How does a protein grip a surface where charged side chains, exposed backbone and greasy patches lie side by side? Each asks for different chemistry, and a side chain that suits one may be a liability next door. That was the problem posed by this site on a ketosteroid isomerase-related protein from Actinomycetes, and the binder was a nanobody.

The target sequence: MTERDHGVAGPREIVERLRRGLLGEAGAVEFTEDAVYETPFALPGMARRFTGRAAIQRHLADRAAEGMRAALDIREAVATIYDTTDPEVVAFEFDLSGVRSENAAALAGTPFRFTSSIGVLRARDGQIAHWRDFPNFLGGAEAAGALPRLAALLGGQTMP

The starting nanobody: QVQLVESGGGLVQPGGSLRLSCAASGISIFSASMGWYRQAPGKQRELVARSAGGNPPEYADSVKGRFTISRDNDKSTVYLQMNSLKPEDTAVYYCNIYYIDYYDLETTDSWGQGTQVTVSS

Here is the predicted structure of the unmutated complex.
Amino acid sequence: MTERDHGVAGPREIVERLRRGLLGEAGAVEFTEDAVYETPFALPGMARRFTGRAAIQRHLADRAAEGMRAALDIREAVATIYDTTDPEVVAFEFDLSGVRSENAAALAGTPFRFTSSIGVLRARDGQIAHWRDFPNFLGGAEAAGALPRLAALLGGQTMP
Amino acid sequence: QVQLVESGGGLVQPGGSLRLSCAASGISIFSASMGWYRQAPGKQRELVARSAGGNPPEYADSVKGRFTISRDNDKSTVYLQMNSLKPEDTAVYYCNIYYIDYYDLETTDSWGQGTQVTVSS
């Protein structure tokens, strides 16, 4: 009981756990029951908010399955963490590097490196209470050879 | 492969109600943006309602307060409850699923075959 107050993870340690999760460590972080996860820069028409532990875990599991199909085989992840005046809150950047996978077609087997996201994260009781996640869609598209797809998404839409 | 199957359309009198269903297969709808669109003869297709994750639902002004979009993620199904139907609601109603893969930006943008809704006396 009392040992929970000792060693309760702060937001910096939680971000480090997120970083390890990018490299495949399952169950690295916990969300509070009422947590909020947002992606304010999600492309138009996409979901930008999930509320509650179960909803967030389900969404992130969907994204992890996407990562297995992705053009990028992530081999390293570096976190740069910025303290704020609120001890519960940090901002951070993730830089990813690795090798382009077979899904990168002509680019397969070549190295990549880019800043994948910025985040602002609030911790409570060793868990994520609020996470605003800002993926670098441009840098990711460039790394994955998907700039033409990004351009098409931004420039138009199709109808049956 | 992603497939969408709509049901629940039909003929109804003004003031009546219908509930449309759209069952999705081949994809989880949980993270996807699910929408109902409609197209009346001689008109452009228009968004009726959209549900995307925990975002507030979006509705066309002409249906606010009368139509409600909802989803059952466990059954991979999205619904459109249509109350207080008017002749102006007569159209073919289409279900749409829209999702962009976060890593390689491959896009799912798929449509059902549509279900006819006719509101007439």

Residues are numbered sequentially along each chain, not by an antibody scheme. All structures and changes in binding here came from computer prediction, with nothing measured at the bench.

In the starting model, the nanobody's CDR1 loop lay against the target helix carrying R58, H59 and D62. CDR2 followed the target's loop and strand from A47 to R49, while CDR3 reached from the charged E66 and R69 to the hydrophobic L43, M46, L150 and L153. Each mutant was made from the best design so far and compared with it. Edits always name nanobody residues.

## Mutant 1: F30I

F30I, in CDR1, ranked better. The phenylalanine had rested on the target's F50, A55, R58 and H59, whereas isoleucine touched only A55 and R58. Over in CDR3, L105 picked up the target's L153. A compact hydrophobe may have let the nanobody settle more comfortably against the helix. The edit was carried forward.

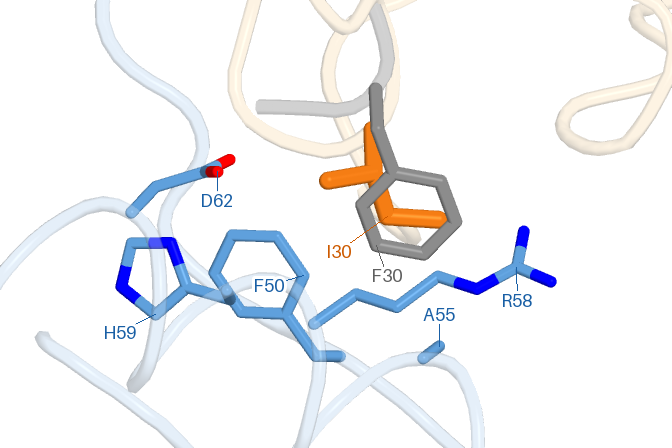
F30I beside target F50, A55, R58, H59 and D62, with the old side chain gray, the new one orange and target residues blue. In every panel, a dashed line is a polar contact in that particular model; the text follows the consensus of the predictions, so the two can differ.

## Mutant 2: L105A

With L105A, predicted affinity was about the same. This CDR3 leucine had covered the target's A146, R149, L150 and L153, and alanine retained R149 and L150. The nanobody's Y103 gave up target A70 but gained a backbone hydrogen bond to A141, perhaps offsetting the lost packing. Leucine stayed.

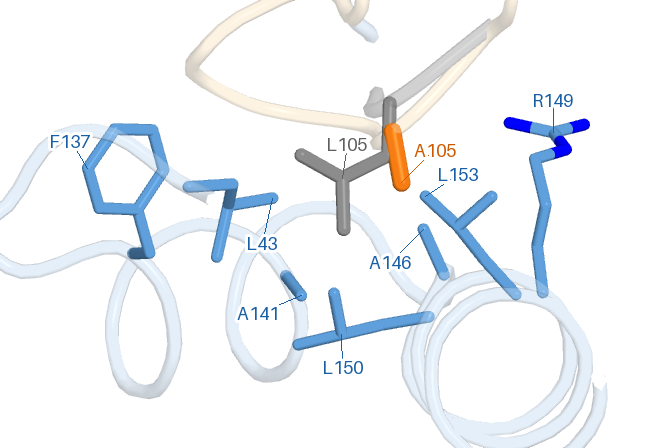
L105A with target A146, R149, L150 and L153.

## Mutant 3: N55M

N55M weakened predicted binding. In CDR2, asparagine had packed against the target's A47 and R48 and hydrogen-bonded to the backbone of R48 and R49. Methionine made no steady contact, and the nanobody's S31 also lost its bond to target D62. Exposed backbone needs polar partners, a role methionine fills poorly, so this was probably a chemical mismatch.

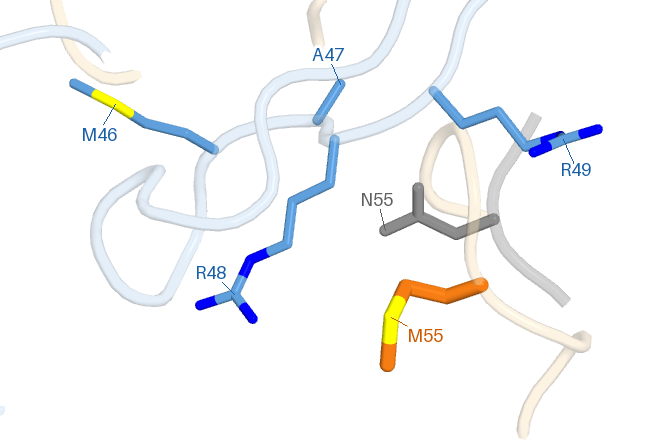
N55M with target M46, A47, R48 and R49.

## Mutant 4: Y98P

Y98P ranked far worse, and the complex could no longer be modelled with confidence. The tyrosine, early in CDR3, had leaned on M159 and P160 at the target's C-terminus. Proline removes both the aromatic ring and the backbone NH, and restricts how the chain can bend. Any of these could have mattered.

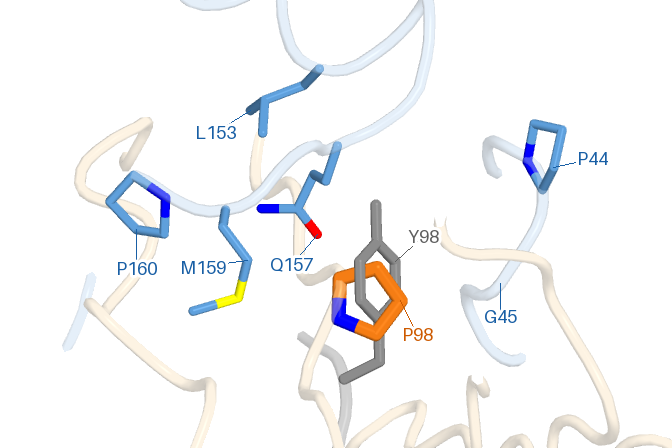
Y98P with target P44, G45, M159 and P160.

## Mutant 5: S31T

Predicted affinity fell sharply with S31T, leaving no reliable binding arrangement. This CDR1 serine had hydrogen-bonded to the target's H59 and D62. Threonine keeps the hydroxyl and adds only a methyl group, which suggests there was very little room for a branch here.

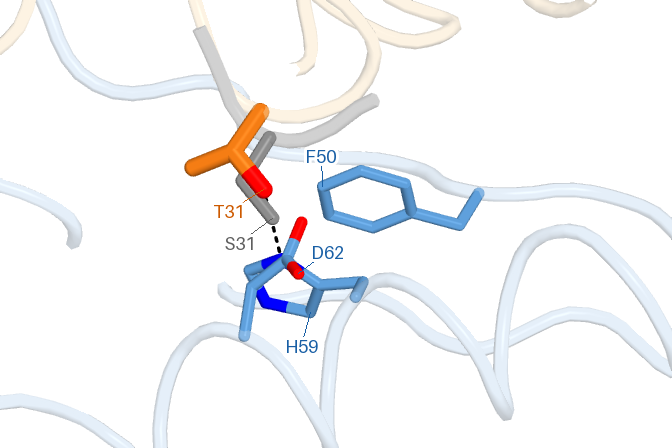
S31T with target F50, H59 and D62.

## Mutant 6: I100E

The I100E mutant ranked worse. Isoleucine had tucked from CDR3 into the patch formed by the target's L43, M46 and L153. Glutamate still reached both leucines but lost M46. Its carboxylate probably paid a price for shedding water among side chains that offered no polar partner.

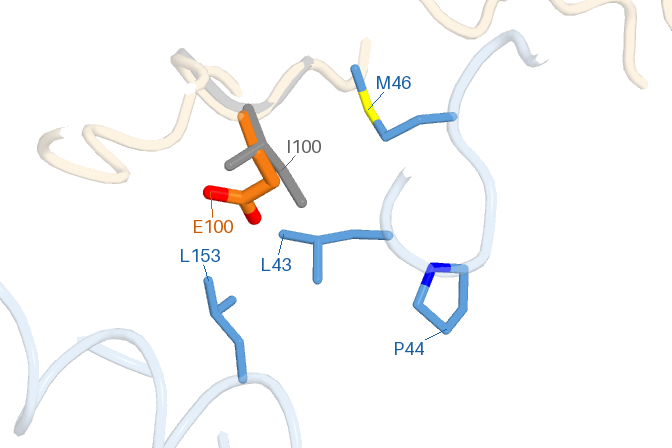
I100E with target L43, P44, M46 and L153.

## Mutant 7: Y103D

Y103D made no real difference to the ranking. The CDR3 tyrosine had lain across the target's E66, G67 and A70. Aspartate instead formed a salt bridge with R63 and a backbone hydrogen bond with M68, while the nanobody's Y99 lost its hold on target E66. Gains and losses apparently cancelled, and tyrosine was retained.

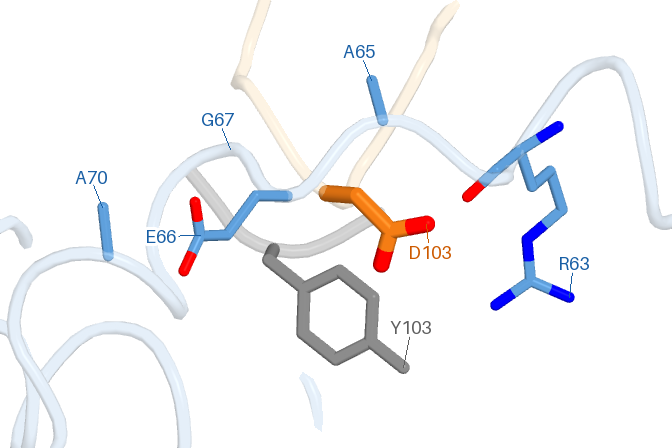
Y103D with target R63, E66, G67 and A70.

## Mutant 8: I100F

For I100F, predicted binding was weaker. Phenylalanine kept the target's L43 and L153 and added L150 and L154, but, like glutamate, it lost M46. The nanobody shifted, and its Y99 and D101 lost packing against target E66. Being hydrophobic was apparently not enough: the larger ring seems to have found room at its neighbours' expense.

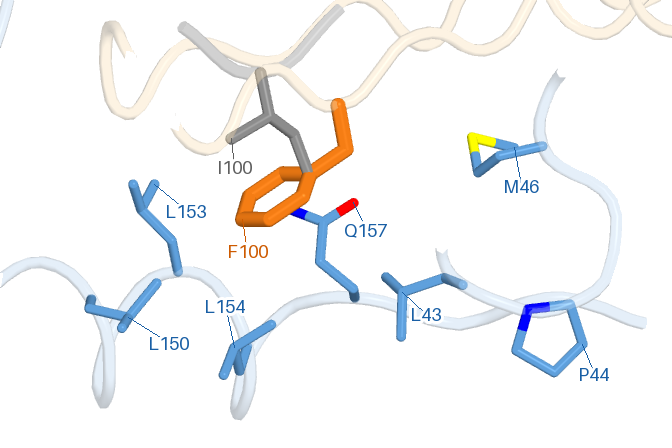
I100F with target L43, M46, L150, L153 and L154.

## Mutant 9: Y102S

Y102S left predicted affinity essentially unchanged. This CDR3 ring had packed against the target's H59, R63, P135 and F137. Serine gave all that up, but preserved the backbone hydrogen bond to target E66 and added another from its hydroxyl. The polar gain may have covered the loss. The edit was not kept.

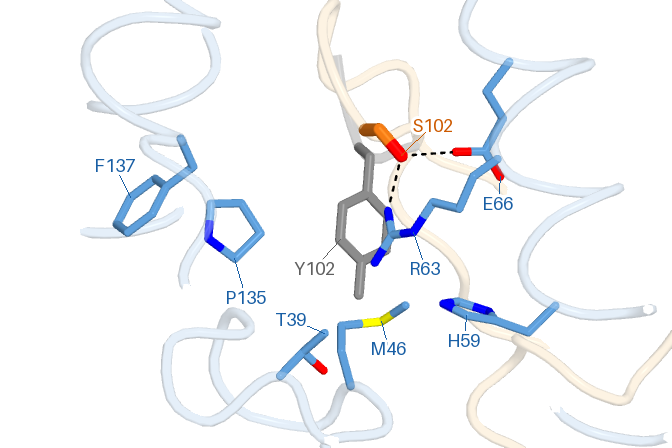
Y102S with target H59, R63, E66, P135 and F137.

## Mutant 10: G54S

Predicted affinity increased with G54S. Glycine in CDR2 had offered just a backbone hydrogen bond to the target's R49. Serine preserved it, packed along R49, F50 and T51, and hydrogen-bonded to both the backbone and side chain of T51. A small hydroxyl seems well suited to this strand, even though the nanobody's N55 slipped off target A47. The best design so far now carried F30I/G54S.

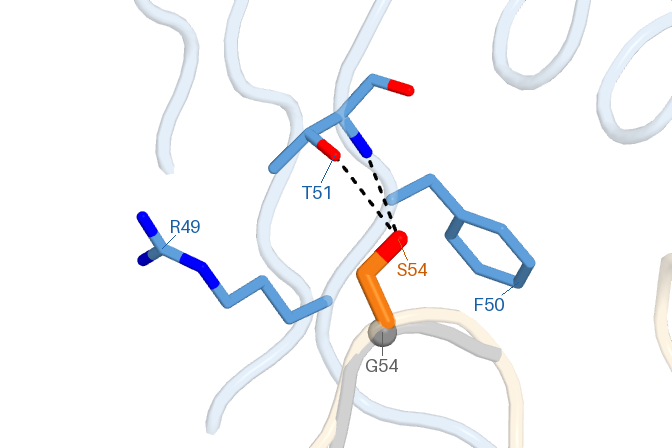
G54S with target R49, F50 and T51.

## Mutant 11: S31N

S31N ranked worse. Asparagine maintained the hydrogen bonds to the target's H59 and D62 and added packing on H59, while the nanobody's Y98 lost target M159. The local contacts alone do not explain the drop, though, taken with threonine, it hints at a site too snug for more than serine.

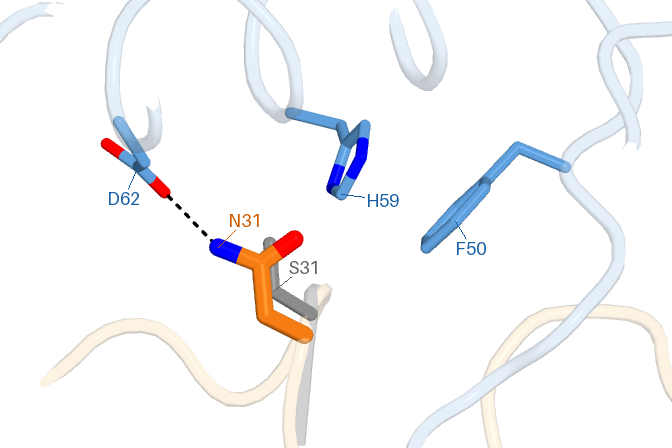
S31N with target F50, H59 and D62.

## Mutant 12: Y98P

On the F30I/G54S background, Y98P gave much weaker predicted binding. Here the tyrosine had touched the target's G45 and M159, and once again proline produced no trustworthy complex. The added contacts in CDR2 were not enough to rescue it.

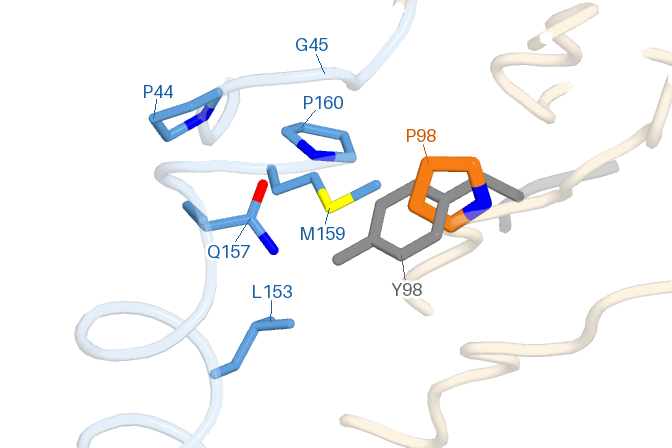
Y98P with target G45, Q157, M159 and P160.

## Mutant 13: D101R

The ranking held level with D101R. This CDR3 aspartate had sat near the target's E66, two negative charges side by side. Arginine removed that pairing and packed on E66, but formed no salt bridge. Perhaps water already screened the repulsion, leaving little to fix. Aspartate remained.

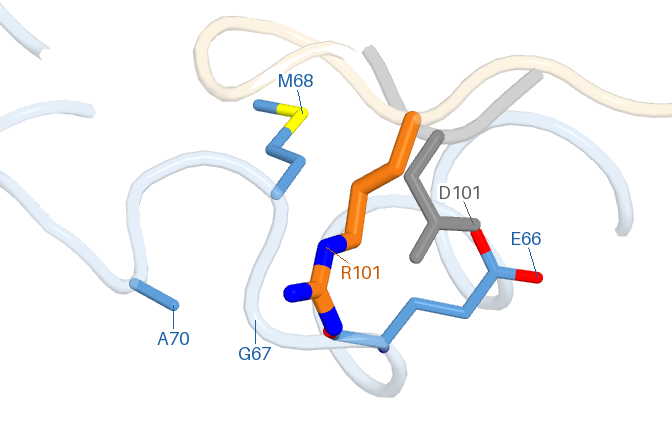
D101R with target E66, G67, M68 and A70.

## Mutant 14: D104E

D104E ranked about the same. This CDR3 position bonded to the target's R149 through its backbone, so lengthening the side chain left that bond intact. Glutamate added packing on target A70, while the nanobody's L105 lost R149. The trade appeared even, and the edit was dropped.

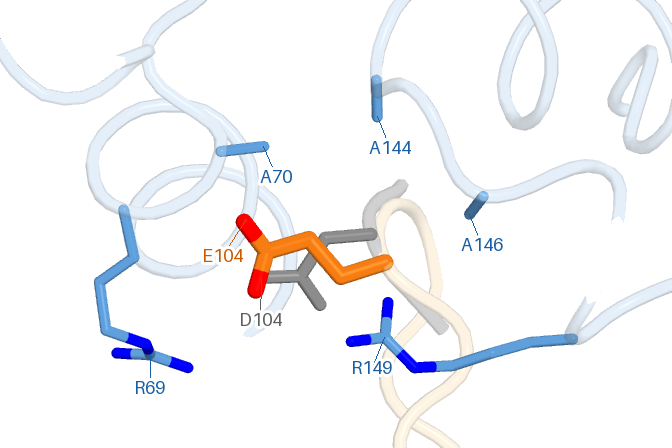
D104E with target R69, A70 and R149.

## Mutant 15: E106R

With E106R, predicted binding was neither stronger nor weaker. The CDR3 glutamate had only grazed the target's R149. Arginine packed against it but brought two positive charges together. Either these effects balanced or the position was too peripheral to matter, and glutamate stayed.

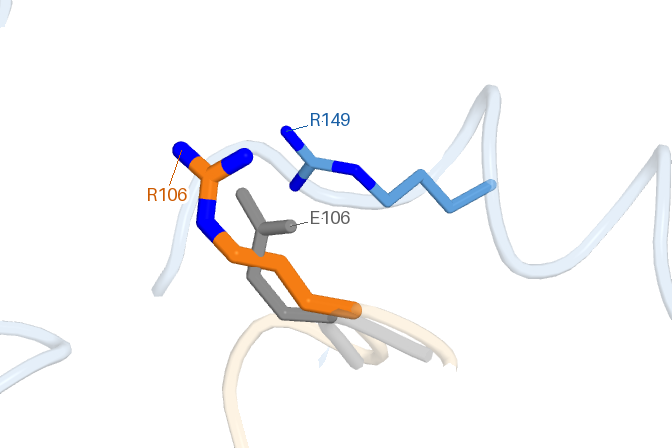
E106R with target R149.

## Mutant 16: S31Y

S31Y caused a large decrease in predicted affinity, and no dependable complex emerged. Tyrosine carries its hydroxyl at the far end of a bulky ring, poorly placed to repeat serine's bonds to the target's H59 and D62. Every larger replacement had now fared worse, consistent with a tight polar site.

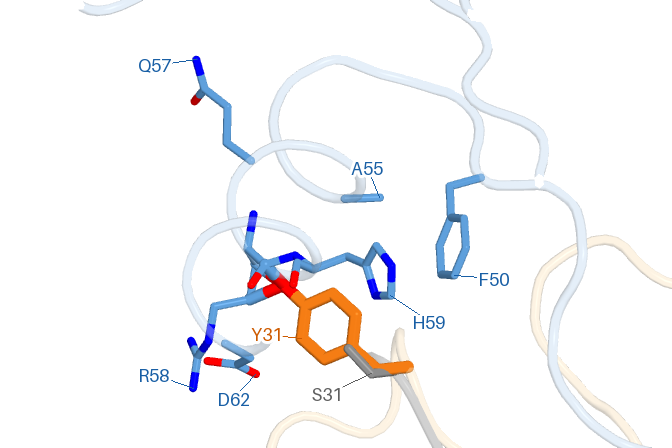
S31Y with target F50, R58, H59 and D62.

## Mutant 17: Y98T

Y98T ranked on a par with the best design so far. Threonine traded the tyrosine's contacts with target G45 and M159 for one with M46, and the nanobody's N55 gained contacts with target M46 and A47. The ring was therefore dispensable in the model, which points to the backbone as proline's likely problem. Tyrosine was kept.

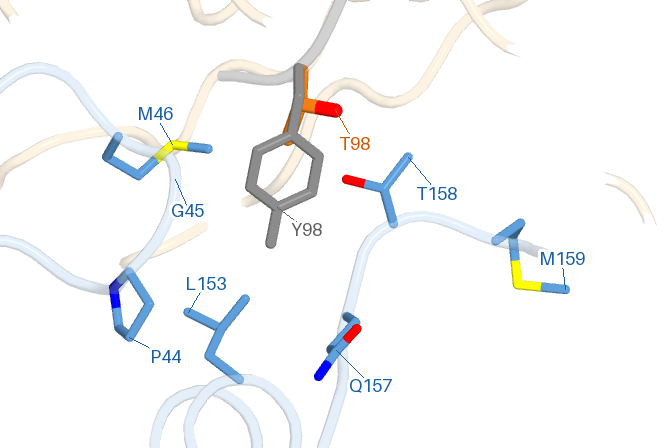
Y98T with target G45, M46 and M159.

## Mutant 18: N55D

N55D strengthened predicted binding. Aspartate kept asparagine's hydrogen bonds to the backbone of the target's R48 and R49 and added packing on A47 and R48, although CDR3 lost contacts with target P135 and A146. Unlike methionine, a carboxylate is an excellent acceptor for backbone NH groups. The two arginines may also have favored its charge, though no salt bridge appeared. This edit was carried forward.

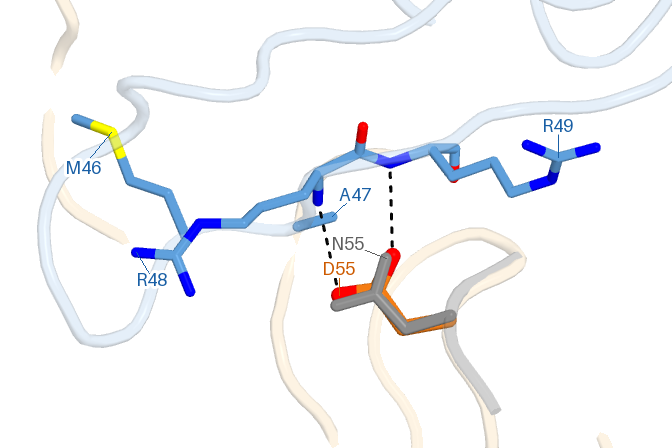
N55D with target M46, A47, R48 and R49.

## What this target wants

The best design overall was F30I/G54S/N55D, which ranked far better than the start and had a confidently predicted interface.

Its sequence: QVQLVESGGGLVQPGGSLRLSCAASGISIISASMGWYRQAPGKQRELVARSAGSDPPEYADSVKGRFTISRDNDKSTVYLQMNSLKPEDTAVYYCNIYYIDYYDLETTDSWGQGTQVTVSS

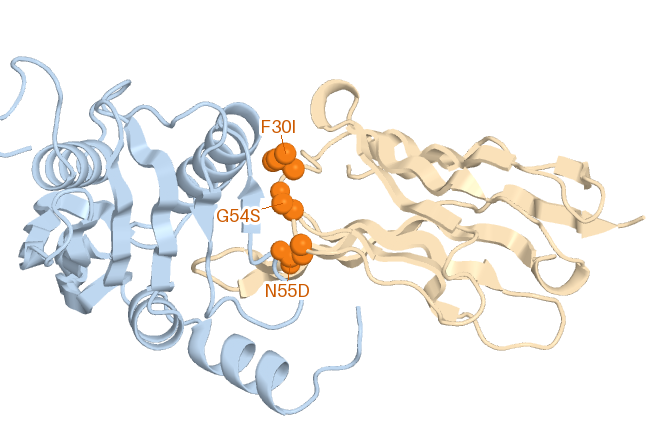
The final complex, with the target pale blue, the nanobody pale orange and side chains changed from the start as orange spheres.

The predictions favored a close fit in CDR1 and CDR2, where all the gains arose. Against the target's A55, R58 and H59, position 30 preferred compact isoleucine to phenylalanine. Position 31 needed serine, bonding to target H59 and D62. Along the target's A47 to T51, short polar side chains did best: serine at 54 to engage T51, and aspartate at 55 to meet the backbone of R48 and R49.

In CDR3, the predictions favored a medium-sized aliphatic side chain, isoleucine, at 100, against the target's M46 and L153. Positions 101 through 106 each tolerated the one replacement tried, without benefit, even when it reversed a charge.

The changes to avoid were anything larger than serine at 31, methionine at 55, proline at 98, and an acid or a bulky ring at 100. In these models, extra contacts were no guarantee of progress; what this target favored was a side chain of suitable size whose polarity matched the surface beneath it.